Sequence variants of a minibinder against a bacterial TIR domain-containing protein

The target is the bacterial CD-NTase-associated protein 12/Pycsar effector protein TIR domain-containing protein.

Target sequence: MSKCKFYLIRSKKSEEMVDGLQQIALGCENRADAHGFLWIDAENNIRQIQLLFGEIVLEWFAGKGMKCSRTNRDLEVPEGIGYQKGARILHPLEDTTLIESVLEEVRNAEFPPEWSAKILEKF

Starting binder sequence: GKPPITFEQFEDQMYDVATFRYINELRRRGEFKDGMEDQVPPMPQEELDELWQQYLDYLGLTLEDAQ

All structures and binding effects described here are computed predictions, not experimental measurements.

Round 1. The edit N24W, in the binder's first helix, lowers predicted affinity relative to the starting design. N24 rests against target W39 and hydrogen-bonds to target Q50. Tryptophan keeps the W39 contact but loses the hydrogen bond, which suggests that a compact polar group serves this site better than a large ring. The starting design remains the current lead.

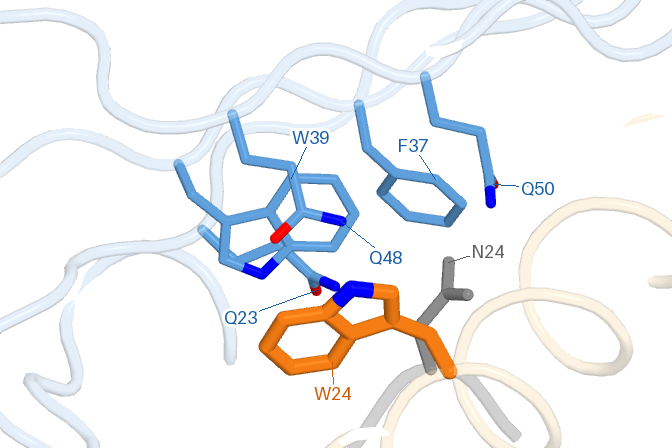
Binder edit N24W near target Q23, F37, W39 and Q50, with the old side chain in gray, the new one in orange and target residues in blue. These views use one predicted model apiece and draw its polar contacts as dashes; the text counts only contacts that most of the models share.

Round 2. With R28L, further along the first helix, predicted affinity is about the same. Arginine lies against target W39 and hydrogen-bonds to the backbone of target V18, whereas leucine only grazes target V18 and D19. New hydrogen bonds from binder T19 to target Q84 and from binder E50 to the backbone of target K12 may offset the loss. The edit is not kept.

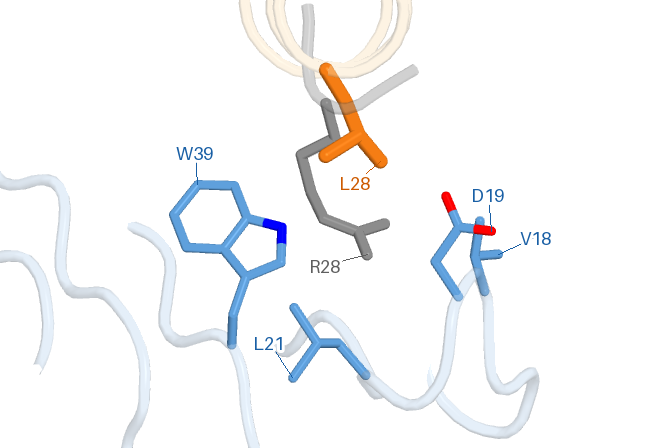
Binder edit R28L beside target V18, D19, L21 and W39.

Round 3. D38V, in the loop between the binder's helices, scores far above the current lead. Aspartate has no lasting partner on the target, while V38 forms a main-chain hydrogen bond with the backbone of target R88. The binder also shifts, and its F20 gains contacts with target V57, T71 and L90. Valine favors extended conformations and carries no charge to desolvate, so it may help the loop settle along the target. This variant becomes the current lead.

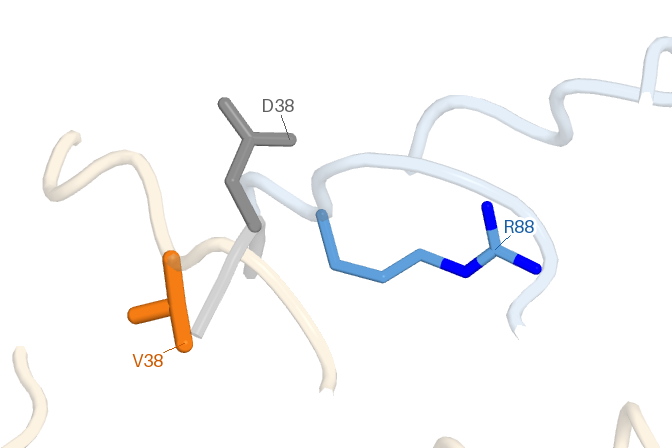
Binder edit D38V beside target R88, with the old binder superimposed on the new pose.

Round 4. V17K, in the first helix, leaves predicted affinity essentially unchanged. Valine sits against target strand residues H35 and F37. In a shifted pose, lysine keeps the F37 contact, meets target Q23 and makes a backbone-mediated hydrogen bond with it. The aliphatic stem of lysine plausibly substitutes for valine's nonpolar surface. The current lead retains V17.

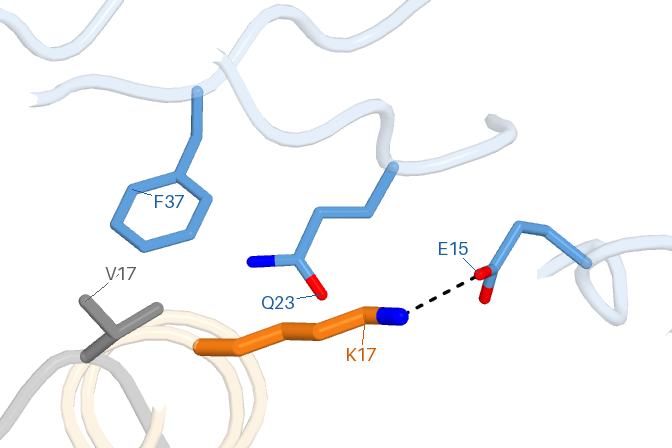
Binder edit V17K near target E15, Q23 and F37, with the old binder superimposed on the new pose.

Round 5. Combining D12E in the first helix with P41Y in the connecting loop gives a poorer predicted binder. D12 forms a salt bridge with target K85, which the longer glutamate does not maintain despite its equal charge. P41 brushes target Q84, and tyrosine finds no stable partner. The lost salt bridge, a less constrained loop or both could be responsible. Neither edit is carried forward.

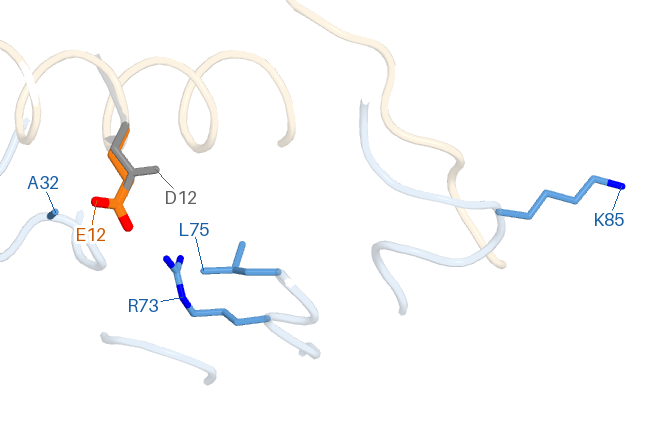
Binder edit D12E with target A32, R73, L75 and K85.

Round 6. Predicted affinity is lower with D16E in the first helix and G35L in the connecting loop. E16 preserves the salt bridges to target R73 and R88 and also leans on R73. L35 preserves the main-chain hydrogen bond with target L90 and adds contacts with target H91 and P92. Binder Q54 loses touch with target I9, but the contacts do not clearly explain the decline or assign it to either edit. Both are dropped.

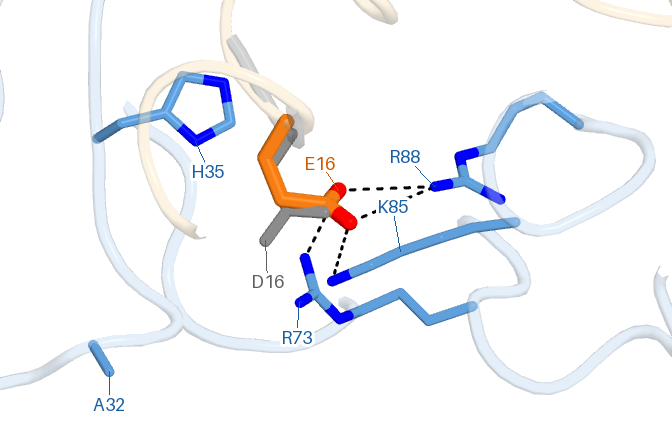
Binder edit D16E among target H35, R73, K85 and R88.

Round 7. E50H, in the second helix, scores below the current lead. Glutamate lies against target loop residues S11 and K12 and hydrogen-bonds to the K12 backbone, while histidine makes no persistent contact. Nearby, binder Q54 parts from target I9. A flexible carboxylate probably suits this lysine-bearing loop better than a mostly neutral ring, and E50 stays.

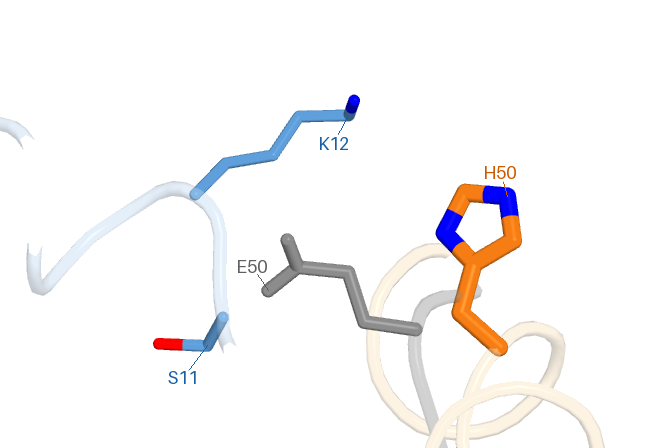
Binder edit E50H beside target S11 and K12.

Round 8. P41Y on its own is a poorer predicted binder than the current lead. As in round 5, the light contact with target Q84 disappears and tyrosine supplies no replacement. This edit is therefore unfavorable without D12E, whose own effect remains unresolved. Because proline touches the target so little, its value may lie in restricting the shape of the loop. P41 is retained.

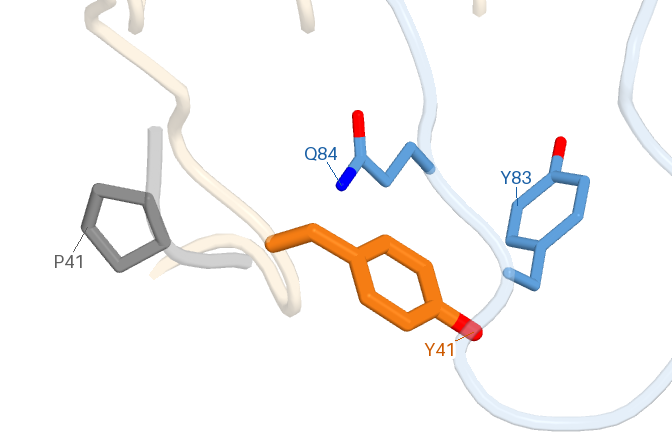
Binder edit P41Y near target Y83 and Q84.

Round 9. The adjacent loop edits E37A and V38A together lower predicted affinity. Binder position 37 trades a contact with target A87 for one with target I89, and A38 keeps the main-chain hydrogen bond with target R88. That bond alone thus seems insufficient to preserve the current lead's advantage. Two alanines may hold the loop less well in an extended shape, but their effects cannot be separated, and neither is kept.

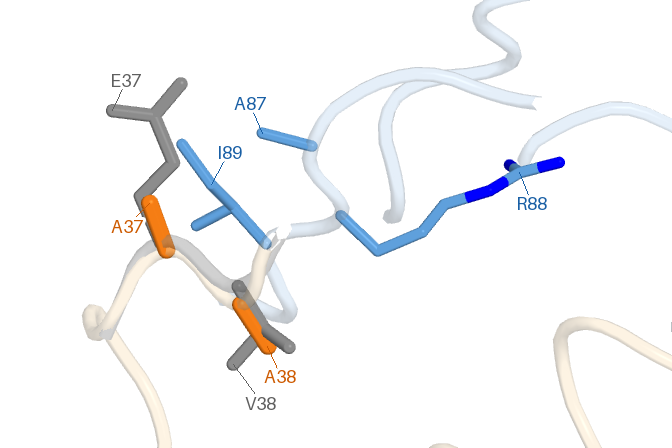
Binder edits E37A and V38A alongside target A87, R88 and I89.

Round 10. V17M scores about level with the current lead. Methionine retains valine's contacts with target H35 and F37 and reaches further, to target I9 and A25. Other contacts rearrange, and the hydrogen bond from binder Q13 to target Y7 is lost. Together with V17K, this suggests that the site accepts longer side chains without rewarding them. Valine stays.

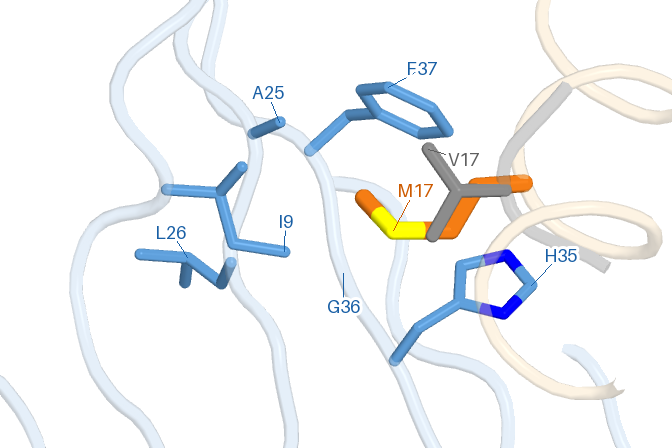
Binder edit V17M among target I9, A25, H35 and F37.

Round 11. F32I and D34V, both in the connecting loop, make no appreciable difference to predicted affinity. Isoleucine gives up the contact of F32 with target L90. Valine stays against target P92, as D34 does, but cannot form its salt bridge with target K67. These interactions may contribute little, although opposing effects of the two edits cannot be excluded. The current lead is unchanged.

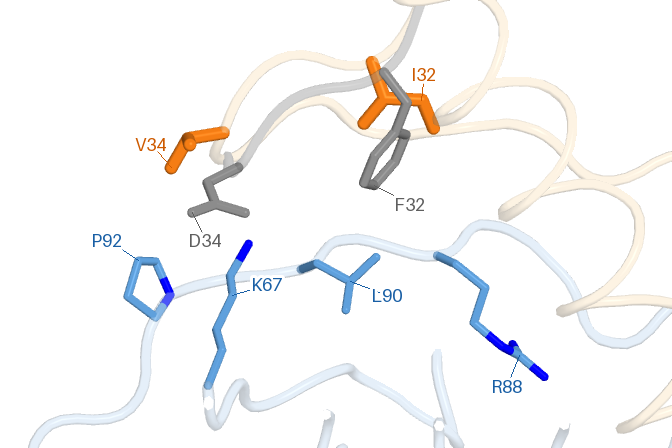
Binder edits F32I and D34V with target K67, R88, L90 and P92.

Round 12. R28M yields a poorer predicted binder. In the current lead, R28 touches target V18 and forms a salt bridge with target D19, and the uncharged methionine holds neither. Loss of the charge pair is a likely cause. It would also fit the neutral result of R28L in round 2, where the parent design lacks this salt bridge. Arginine is retained.

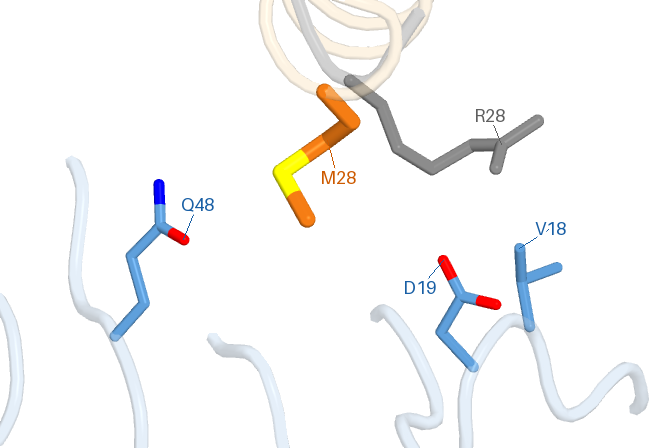
Binder edit R28M near target V18, D19 and Q48.

Round 13. With I5L in the N-terminal segment and Q39N in the connecting loop, predicted affinity is higher. I5 contacts target E29, whereas L5 settles against target A32. Position 39 stays peripheral, with glutamine skimming target G86 and A87 and asparagine only A87. Elsewhere, binder Q13 gains a contact with target A32, and binder D16 a hydrogen bond to target H35. The first helix may be better seated, but neither edit can be credited alone. Both enter the current lead.

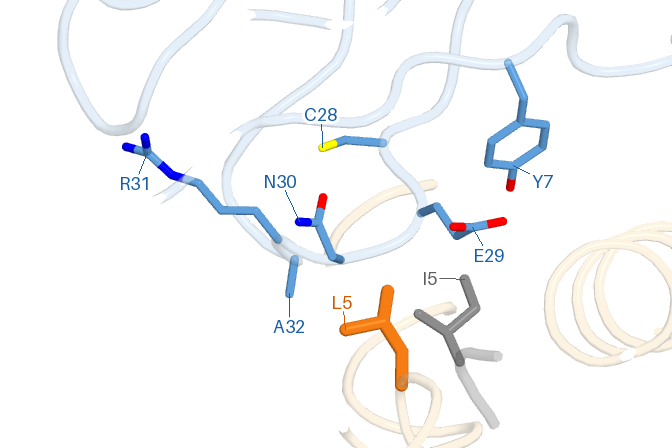
Binder edit I5L beside target Y7 and the stretch from C28 to A32.

Round 14. The loop edit E37L scores below the current lead. Glutamate here lies against target I89, while leucine contacts target A87 instead. Further away, binder D12 loses a salt bridge with target R73, and binder D16 its hydrogen bond to target H35. A nonpolar residue may alter how the loop sits and so disturb the helix, a reading compatible with round 9. E37 stays.

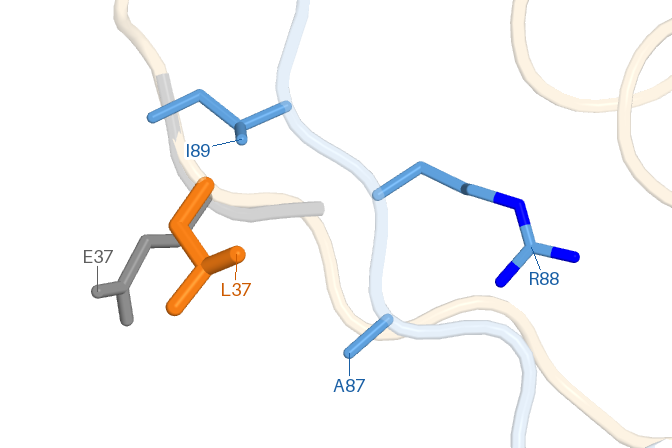
Binder edit E37L alongside target A87, R88 and I89.

Round 15. F10V, in the first helix, makes a better predicted binder. Phenylalanine has only a glancing contact with target Y7, and valine has no consistent contact at all. However, binder P4 now meets target N30 and binder L5 gains target E29 and N30, although binder D12 and D16 lose their links to target R73 and H35, respectively. The benefit is probably indirect, with removal of the ring letting the N-terminal segment approach the target loop. The edit joins the current lead.

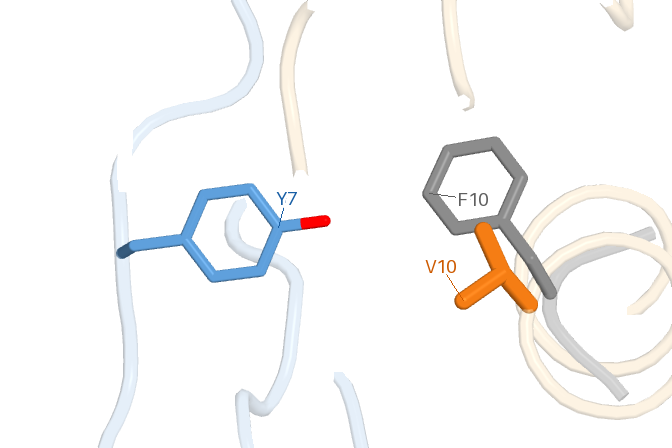
Binder edit F10V near target Y7.

Round 16. Predicted affinity holds roughly steady with R21E, a charge reversal in the first helix. Both side chains rest against target F37, and glutamate also touches target K13 without forming a salt bridge. The aliphatic part of the side chain may matter more here than its charge. The edit is not adopted.

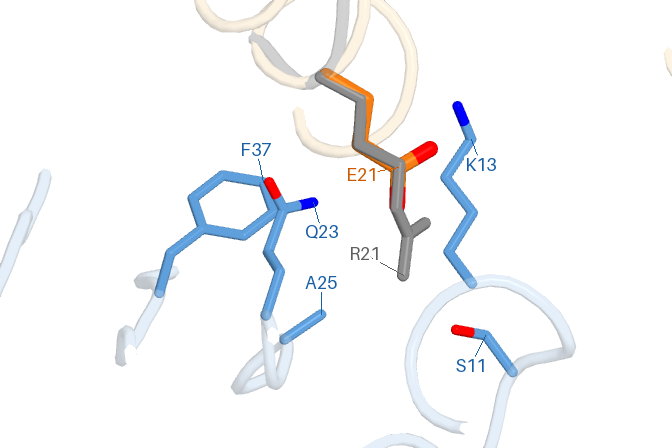
Binder edit R21E among target S11, K13, Q23 and F37.

The best design overall is the round 15 variant, which carries I5L, F10V, D38V and Q39N. Its predicted affinity is far higher than that of the starting design, and its interface is modelled with confidence.

Final binder sequence: GKPPLTFEQVEDQMYDVATFRYINELRRRGEFKDGMEVNVPPMPQEELDELWQQYLDYLGLTLEDAQ

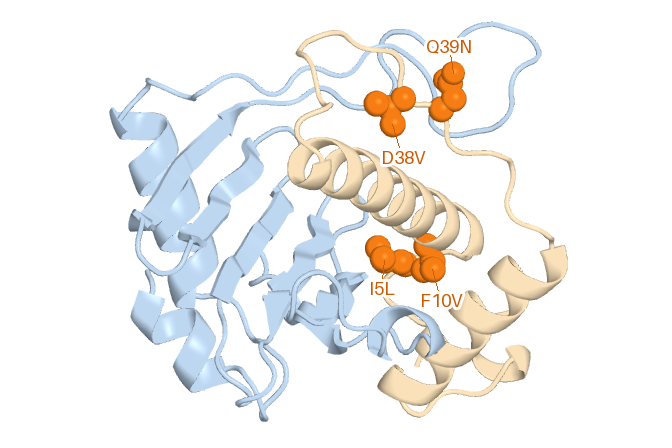
The whole final complex, with the target in pale blue, the binder in pale orange and side chains that differ from the start as orange spheres.

The predictions favor a binder that lays a helix across the target's strands, with nonpolar side chains at the center and polar ones around them. Binder F20 supplies an aromatic ring against target F37, L52, V57 and T71, and binder Q13 hydrogen-bonds to the backbone of target C28, R31 and A34, though neither position is varied here. The comparisons support a small amide at binder position 24 for target Q50, a positive charge at 28 for target D19, and glutamate over histidine at 50. Binder positions 17 and 21 are more permissive, with every variant keeping contact with target F37.

The predictions also favor a connecting loop that pairs its backbone with the target's. In the final model, binder G35 and M36 bond to target R88, binder V38 now to target G86, and binder V40 to target Q84. Valine in place of aspartate at binder position 38 gives the largest predicted gain, and the loop does best with E37 and P41 retained. Near the binder's N-terminus, valine is preferred to phenylalanine at 10, and L5, tested only together with N39, covers target E29 to A32.

Changes to avoid in the binder are large aromatics at 24 or 41, leucine at 37, and loss of the R28 salt bridge, as well as the pairs D16E with G35L and E37A with V38A. Extra contacts from a larger side chain do not in themselves raise predicted affinity for this target.